# Fitting a nanobody to a basic surface on ribosomal protein uS15

A protein surface rich in arginine and lysine sets a binder an awkward chemical problem. These side chains are long, flexible and well hydrated, so a partner must repay the cost of ordering them and displacing their water. The site considered here, on bacterial small ribosomal subunit protein uS15, mixes such residues with a hydrophobic patch and a lone aspartate, mostly on helices. The binder is a nanobody of 117 residues. All structures and binding outcomes below come from computation, and none has been measured.

Target sequence: MSITAERKQALIKEYATKEGDTGSPEVQVAVLSERIANLTEHFKGHKNDNHSRRGLLKLVSQRRRLLDYVKGVDHARYQALITRLGLRR

Starting nanobody: EVQLVESGGGLVQPGGSLRLSCVGSGRFISRSVVGWYRQAPGQEPEFLARIYVDGDTDYADSVKGRFTISRDLAKSTVYLQMDYLKPEDTAVYYCNAKDTFRKKEAWGQGTQVTVSS

Structure prediction before any mutation:
Amino acid sequence: MSITAERKQALIKEYATKEGDTGSPEVQVAVLSERIANLTEHFKGHKNDNHSRRGLLKLVSQRRRLLDYVKGVDHARYQALITRLGLRR
Amino acid sequence: EVQLVESGGGLVQPGGSLRLSCVGSGRFISRSVVGWYRQAPGQEPEFLARIYVDGDTDYADSVKGRFTISRDLAKSTVYLQMDYLKPEDTAVYYCNAKDTFRKKEAWGQGTQVTVSS
């Protein structure tokens, strides 16, 4: 389990772009980023878990696709999002 | 089942170059968006480059100008040419191919690149 229901709800509230937003790219990227961080920490103690590594790579690919979508439709929005999440380009 | 195999990793001195290869089966490479990712120890994996079905390319800012993605469709192979390598480039490198139309996606097993004197 890479994220609790409580943590997910907190991220949804923090990154919502409007009241009731549970699925915007901002929310999705925030949730993905938390899951990625948790799985990355998992690997510090379980380096040979190739099953979880495949999952981690999939999450990173998913986040990249969402970020690229945002960049294509609104570059300023993209810049704000990557800055807020601490993501590097 | 579709499989990808990476190769070309190894030990190289700072400033050196390596070319990674990603070989796919059949026409999977020509039908897919193919990308390269890496993961350094203790770090999140990061996107590096991708090549689209039409041959267009896209690069992460961290490697733009140093890395070049290309492909040879006759050999069902995508390459990552890595120049001016730095110790920070030390990681396991993975290729990914996704054919959205046929709903097929594959990852390679990874190839280690170590940049150290």
């Amino acid at each position: 389990m890479s994220i609790t229901a409580e943590r997910k709800q907190a991220l949804i509230k923090e990154y919502a772009t409007k009241e009731g937003d549970t699925g915007s790219p901002e929310v999705q990227v925030a949730v993905l980023s938390e899951r990625i961080a948790n799985l990355t920490e998992h690997f510090k103690g379980h380096k040979n878990d190739n099953h979880s590594r495949r999952g981690l790579l999939k999450l990173v690919s998913q986040r990249r696709r969402l970020l690229d979508y945002v960049k294509g439709v609104d570059h300023a929005r993209y810049q704000a999002l990557i800055t807020r999440l601490g993501l590097r380009r | 089942e579709v499989q990808l195999v990476e190769s070309g990793g190894g030990l190289v001195q700072p400033g050196g170059s390596l070319r990674l290869s990603c070989v796919g089966s059949g026409r999977f490479i020509s039908r897919s968006v193919v990308g390269w990712y890496r993961q350094a120890p203790g770090q999140e994996p990061e996107f590096l480059a991708r090549i689209y079905v039409d041959g267009d390319t896209d690069y992460a800012d961290s490697v733009k100008g140093r890395f070049t993605i290309s492909r040879d469709l006759a050999k069902s192979t995508v390459y990552l040419q890595m120049d001016y390598l730095k110790p920070e480039d030390t990681a396991v490198y993975y290729c990914n191919a996704k054919d959205t139309f046929r709903k097929k996606e594959a990852w390679g097993q990874g190839t280690q690149v170590t940049v150290s004197s």

Residues are numbered sequentially along each chain, without an antibody numbering scheme. Mutations are always in the nanobody, and each variant is made from the best design so far.

The starting model binds largely through its framework. Nanobody Y37, P45, Y94 and W107 cover a patch formed by target L56, L57, V60 and S61, while nanobody F47 rests against target R64. Among the binder's polar residues, Q39 hydrogen-bonds to target R53, E44 pairs with target R63, and R50 pairs with target D68.

## 1. I29F

Next to the starting design, the I29F variant is predicted to bind about equally well. Position 29 lies in CDR1, where neither isoleucine nor the larger phenylalanine keeps in touch with the target. A salt bridge appears elsewhere, between nanobody D61 and target R89, but brings no clear advantage. The mutation is not kept.

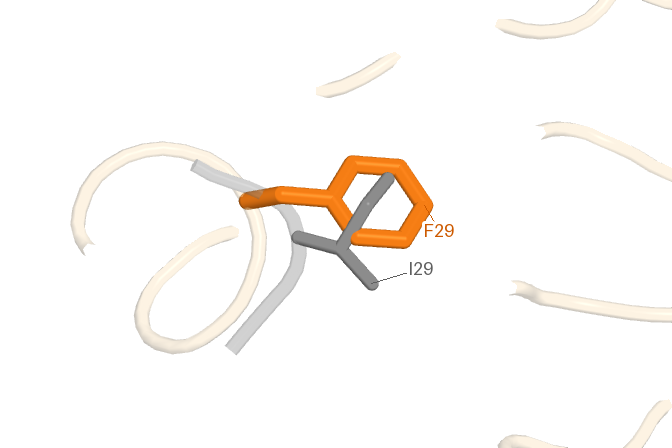
I29F, with no target residue near enough to draw; in the close-ups, old side chains are gray, new ones orange and target residues blue. Dashes in these pictures mark polar contacts in a single prediction; a bond that most other predictions lack is treated as absent in the text.

## 2. T100V

It would seem that T100V leaves the predicted affinity lower. Valine resembles threonine in shape but has a methyl in place of the hydroxyl. The original CDR3 threonine has no lasting contact with the target, and the variant cannot be placed reliably, so the contacts do not explain the loss. The hydroxyl may help to organize the loop, and T100 stays.

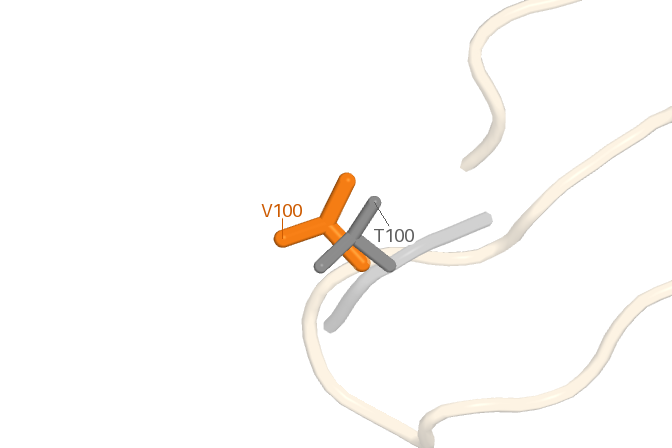
T100V, with no target residue within drawing distance.

## 3. Y59W

Against the starting design, Y59W is predicted to leave binding essentially unchanged. Neither aromatic ring at this CDR2 position engages the target. Nanobody R50 no longer sits close to the similarly charged target R64, but no overall benefit follows, and the tyrosine is retained.

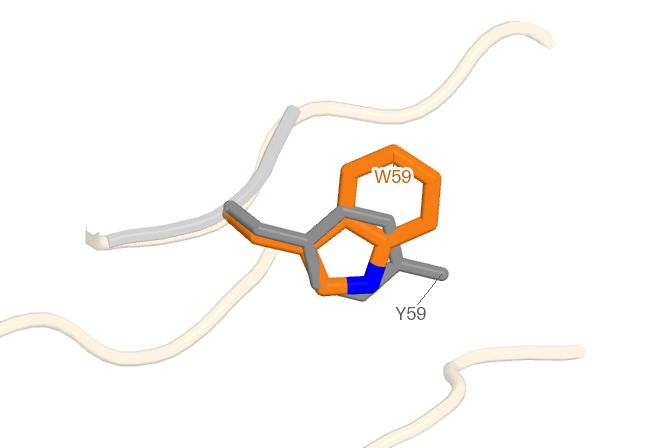
Y59W, with no target residue close enough to show.

## 4. R31H+D54E+D99R+K103G

For R31H+D54E+D99R+K103G, computed binding is weaker than that of the starting design. The mutations span all three CDRs, at positions that have no persistent target contact beforehand, and the variant's binding mode is uncertain. Reversing a charge at 99 or introducing a flexible glycine at 103 could disturb CDR3, but no single mutation can be blamed. The set is dropped.

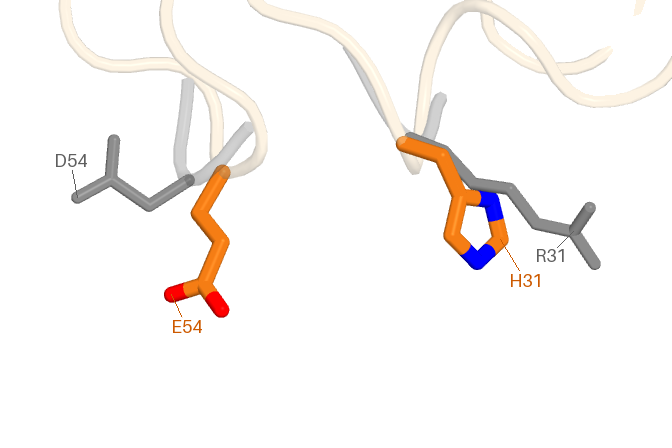
D54E and R31H, with the variant laid onto the earlier design's pose and no target residue near enough to draw.

## 5. R50L+D58V+Y59T+K98I

Consider R50L+D58V+Y59T+K98I, which is predicted to hurt binding. In the starting design, nanobody R50, D58 and K98 each lie near a target residue of the same charge: R64, D68 and R65, respectively. Nanobody Y59 is out of contact.

Aliphatic replacements remove those repulsions, but they also remove the salt bridge from R50 to target D68 and offer no hydrogen bonds to a very polar surface. This may be a poor exchange, although the variant has no dependable modelled complex in which to check it. None of these mutations is kept.

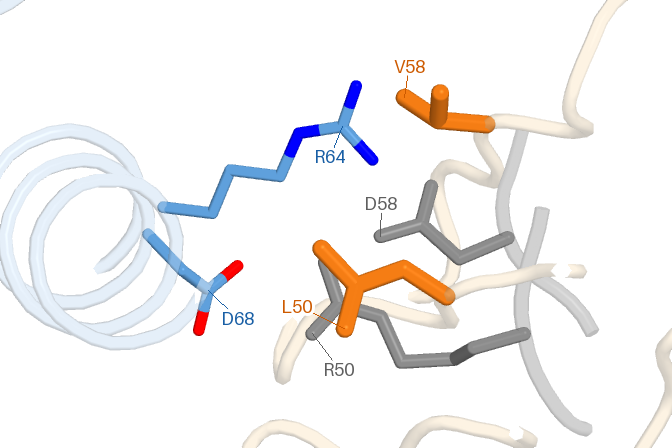
R50L and D58V, shown with target R64 and D68.

## 6. R31H+V53L+D99R+K103G

Next to the starting design, R31H+V53L+D99R+K103G is predicted to bind less well. None of the original residues holds on to the target, and the variant settles into no clear binding mode. It shares R31H, D99R and K103G with variant 4, which casts suspicion on that group without singling out a member. The starting design remains the best so far.

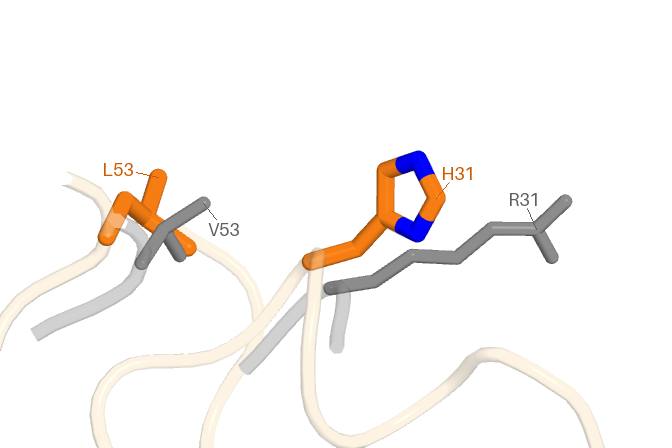
R31H and V53L, with no target residue in drawing range.

## 7. K98W

K98W appears to raise the predicted affinity. The original CDR3 lysine puts a positive charge beside target R65, whereas tryptophan lies against that arginine. An indole suits such a neighbor because its broad, electron-rich face can accommodate both the guanidinium group and the aliphatic stem.

Nanobody E105 also gains a salt bridge to target R65 and a hydrogen bond to target S61, while nanobody Y37 loses its hydrogen bond to that serine. The gain plausibly combines relief of repulsion with better packing and pairing around R65. This variant becomes the best design so far.

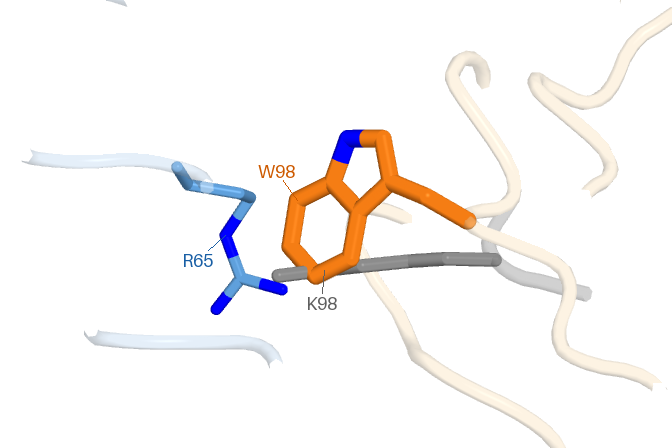
K98W, shown with target R65.

## 8. I29F+W98R+T100V+K103G

Against the K98W design, I29F+W98R+T100V+K103G is predicted to make a far poorer binder. Of these positions, only 98 touches the target beforehand, and arginine there would trade the ring for a positive charge beside target R65. However, T100V is already unfavorable alone, and the variant's placement is unresolved, so the loss cannot be assigned to W98R. The set is discarded.

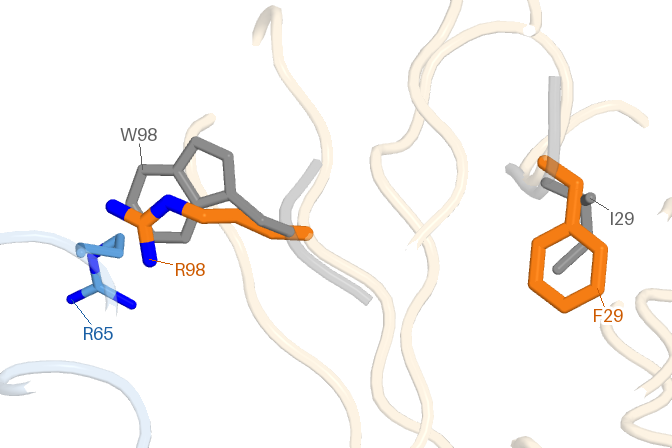
W98R and I29F, shown with target R65.

## 9. R31H+V53L+W98K+D99R

The computed binding of R31H+V53L+W98K+D99R is much weaker than that of the best design so far. W98K undoes the gain of variant 7, while the other mutations, at positions outside the interface, all appeared in variant 6. Adjacent positive charges at 98 and 99 seem ill suited to the vicinity of target R65, though no trustworthy model of the complex confirms this. The K98W design stands.

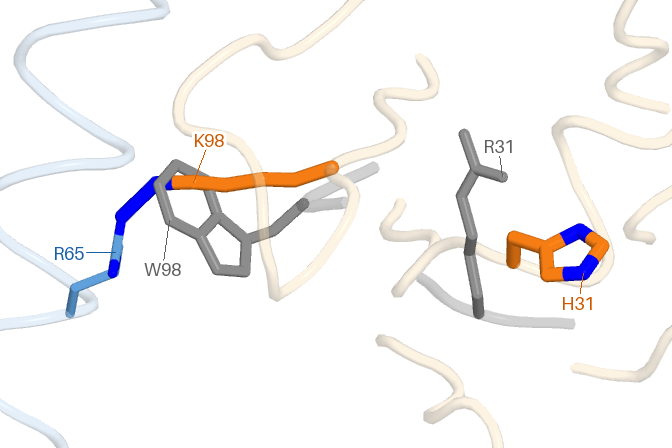
W98K and R31H, shown with target R65.

## 10. R50N

Take R50N, which is predicted to help binding. The CDR2 arginine forms a salt bridge with target D68 but also presses against target R64, bringing like charges together. The shorter, neutral asparagine hydrogen-bonds to D68 and leaves R64 alone.

Nearby, nanobody Y52 gains a hydrogen bond to target D68, and nanobody D58 pairs with target K71. Farther off, the salt bridges from nanobody E44 and E46 to target R63 and R88, respectively, are lost, as is the contact of nanobody Y94 with target R53. A salt bridge can evidently be worth giving up, perhaps here because the arginine crowds R64. R50N joins K98W in the best design so far.

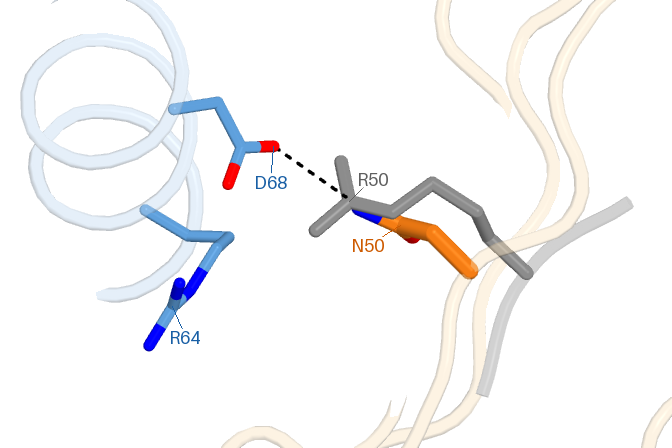
R50N, shown with target R64 and D68.

## 11. N96Y

Next to the best design so far, the N96Y variant is predicted to bind far worse. The asparagine, at the base of CDR3, only grazes target S61. Tyrosine sits against that serine and hydrogen-bonds to target R65. In addition, nanobody E44 regains its salt bridge to target R63, and nanobody E105 reaches target K58.

These added contacts do not account for the loss. One possibility is that the ring is too bulky for the space and strains the surrounding fit. N96 is retained.

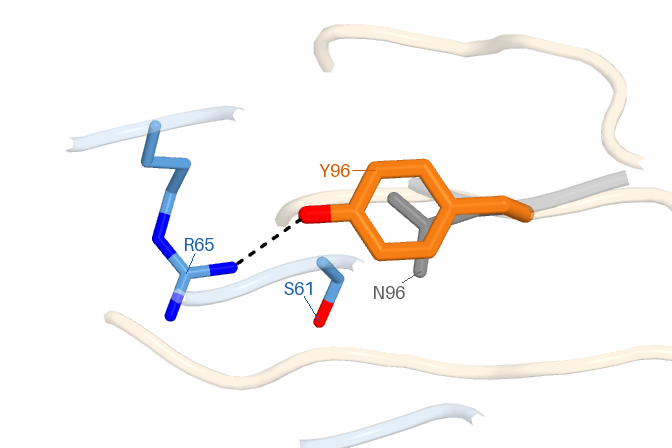
N96Y, shown with target S61 and R65.

## 12. Y52A

It would seem that Y52A leaves the predicted affinity about where it was. Alanine removes the CDR2 ring and its hydrogen bond to target D68. That bond therefore appears dispensable, perhaps because nanobody N50 still serves the aspartate and water can replace the hydroxyl. With no gain, the mutation is not adopted.

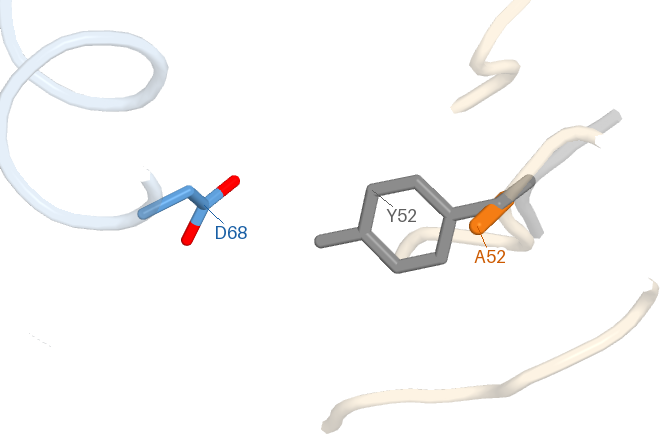
Y52A, shown with target D68.

## 13. E105H

Against the best design so far, E105H is predicted to give a much poorer binder. The CDR3 glutamate hydrogen-bonds to target S61 and forms a salt bridge with target R65. Histidine makes hydrogen bonds to both, and nanobody Y94 recovers its contact with target R53, but the ion pair is gone. Because histidine is mostly neutral, the result suggests that the negative charge itself matters here. E105 stays.

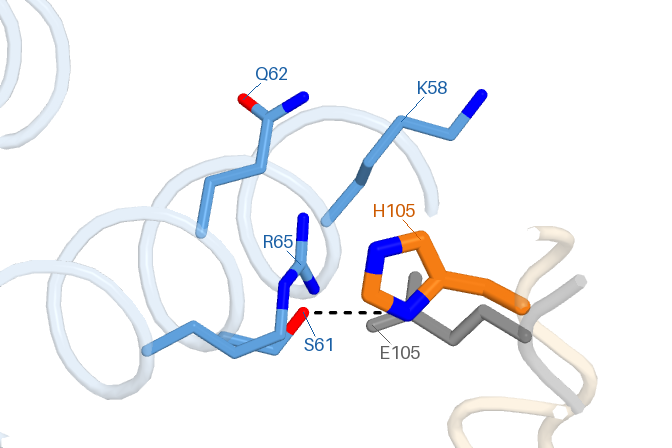
E105H, shown with target K58, S61, Q62 and R65.

## 14. N50D

With N50D, computed binding is on par with that of the best design so far. Aspartate gives up the hydrogen bond to target D68 and now confronts it with a negative charge. In return, nanobody D50 and D58 both form salt bridges with target R64, and nanobody Y94 touches target R53. Position 50 lies between opposite charges, so attraction and repulsion may roughly cancel. The asparagine is kept.

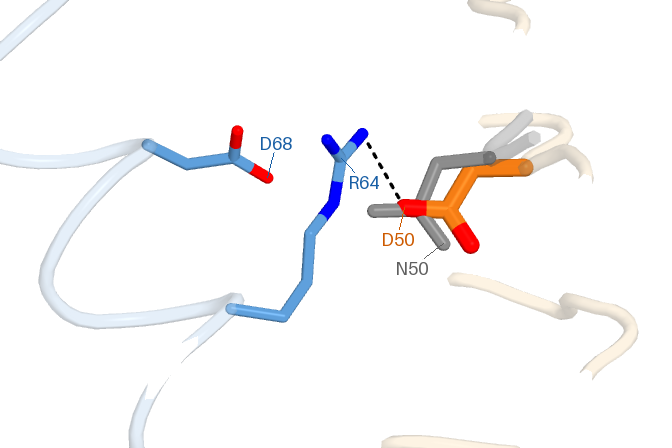
N50D, shown with target R64 and D68.

## 15. W98E

Now consider W98E, which is predicted to weaken binding. Glutamate stays against target R65 and adds a salt bridge to it. However, nanobody E105 loses its bonds to both R65 and S61 of the target, while nanobody Y94 gains contact with target R53. The two glutamates may compete for the same arginine, so the design merely swaps one ion pair for another and forfeits the ring. W98 remains.

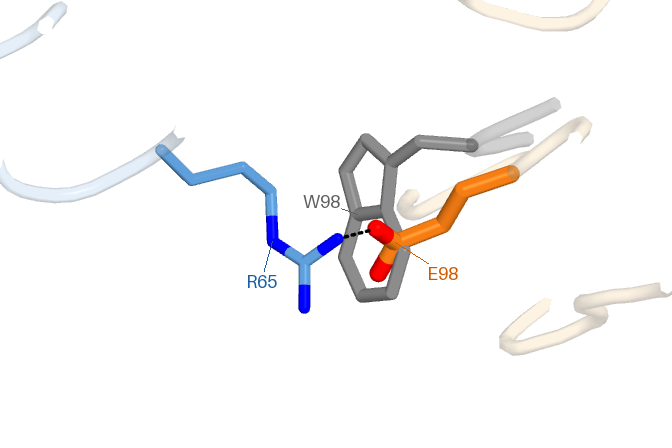
W98E, shown with target R65.

## 16. W98L

Next to the best design so far, the W98L variant is predicted to bind less well. Leucine still lies against target R65, and no other contact changes. Being uncharged and hydrophobic is apparently not enough to match tryptophan, whose larger, aromatic surface probably suits the arginine better. The mutation is set aside.

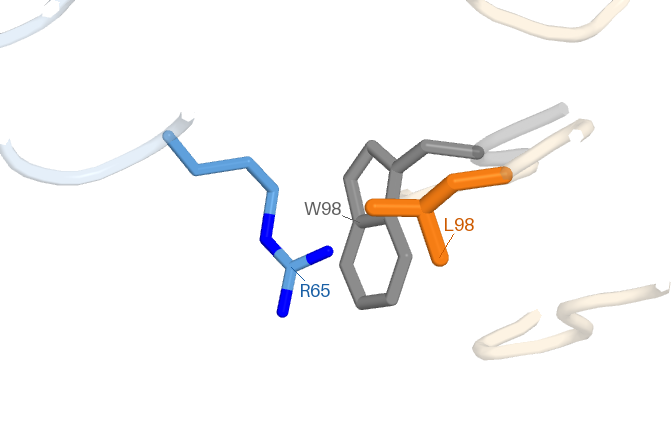
W98L, shown with target R65.

## 17. N50K+Y52G+Y59F+K104L

N50K+Y52G+Y59F+K104L appears to leave the predicted affinity higher. Lysine at 50 turns the hydrogen bond to target D68 into a salt bridge, without the close approach to target R64 seen with arginine. Glycine at 52 gives up the hydrogen bond that variant 12 suggests is expendable. Positions 59 and 104 remain out of contact, although K104L removes a positive charge from a binder facing a basic surface.

Elsewhere, nanobody E44 pairs again with target R63, and nanobody W107 extends its contact to target R54. The lysine offers an appealing explanation, but no variant isolates it, so the gain belongs to the whole set. All of these mutations pass into the best design so far.

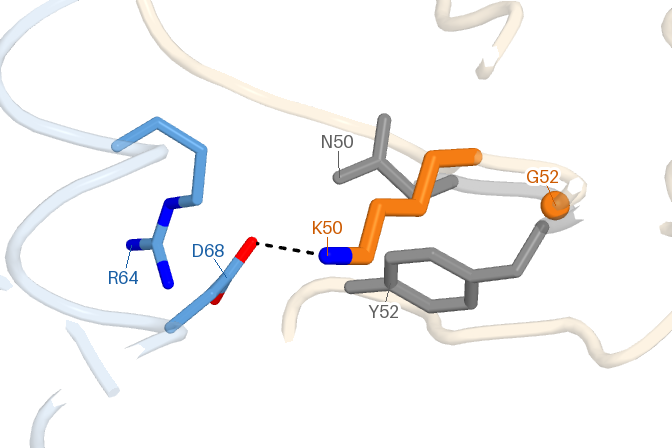
N50K and Y52G, shown with target R64 and D68.

## 18. W98L

Against this updated design, W98L is predicted to give a poorer binder. As in variant 16, leucine keeps the contact with target R65 but lacks the indole's broad face. The same result in a second background strengthens the case for tryptophan, which is retained.

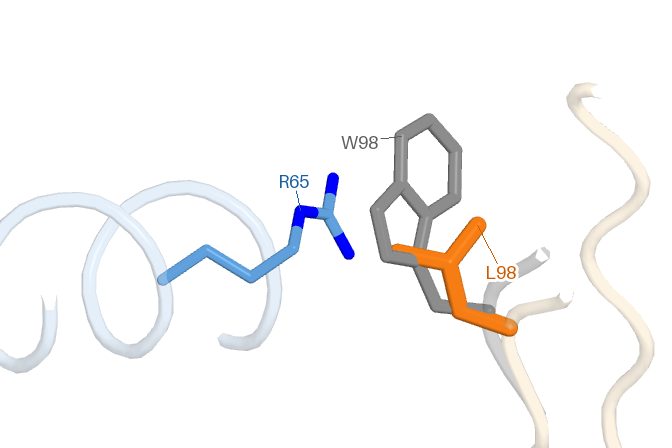
W98L in the updated design, shown with target R65.

## The resulting design

The best design overall is variant 17, which differs from the start by R50K+Y52G+Y59F+K98W+K104L. It is predicted to bind far better than the starting nanobody, and its interface is modelled with confidence.

Final nanobody: EVQLVESGGGLVQPGGSLRLSCVGSGRFISRSVVGWYRQAPGQEPEFLAKIGVDGDTDFADSVKGRFTISRDLAKSTVYLQMDYLKPEDTAVYYCNAWDTFRKLEAWGQGTQVTVSS

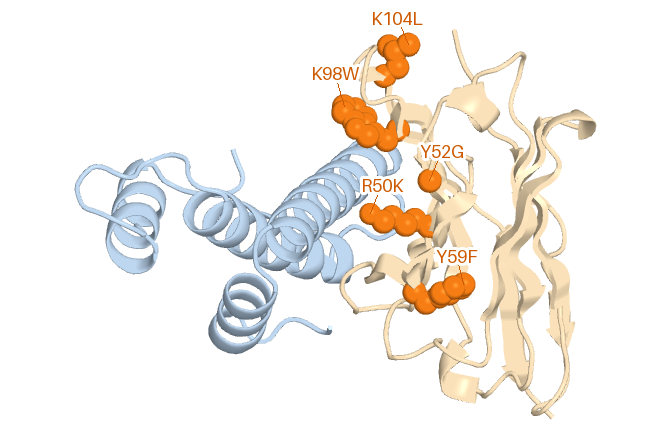
The whole final complex, with the target pale blue, the binder pale orange and the side chains that differ from the start as orange spheres.

## What this target wants from a binder

The predictions favor a hydrophobic center surrounded by carefully placed charges. In the final model, nanobody Y37, P45, Y94 and W107 cover the patch around target L56, L57 and V60, and nanobody F47 lies against target R64. Nanobody Q39 hydrogen-bonds to target R53, while nanobody E44, E46, D58 and D61 pair with target R63, R88, K71 and R89, respectively. None of these positions is mutated on its own, so their individual importance is untested.

The clearest preferences concern target R65, which is best served by tryptophan at nanobody position 98 together with glutamate at 105. At position 50, the predictions favor a partner for target D68 that does not crowd target R64: asparagine improves on arginine, and lysine works in the final combination. Positions 29, 52 and 59 tolerate the single substitutions tried.

The choices to avoid are lysine, leucine or glutamate in place of W98, loss of the negative charge at 105, and a bulky ring at 96. Loop residues outside the interface also call for care, since even T100V is predicted to weaken binding.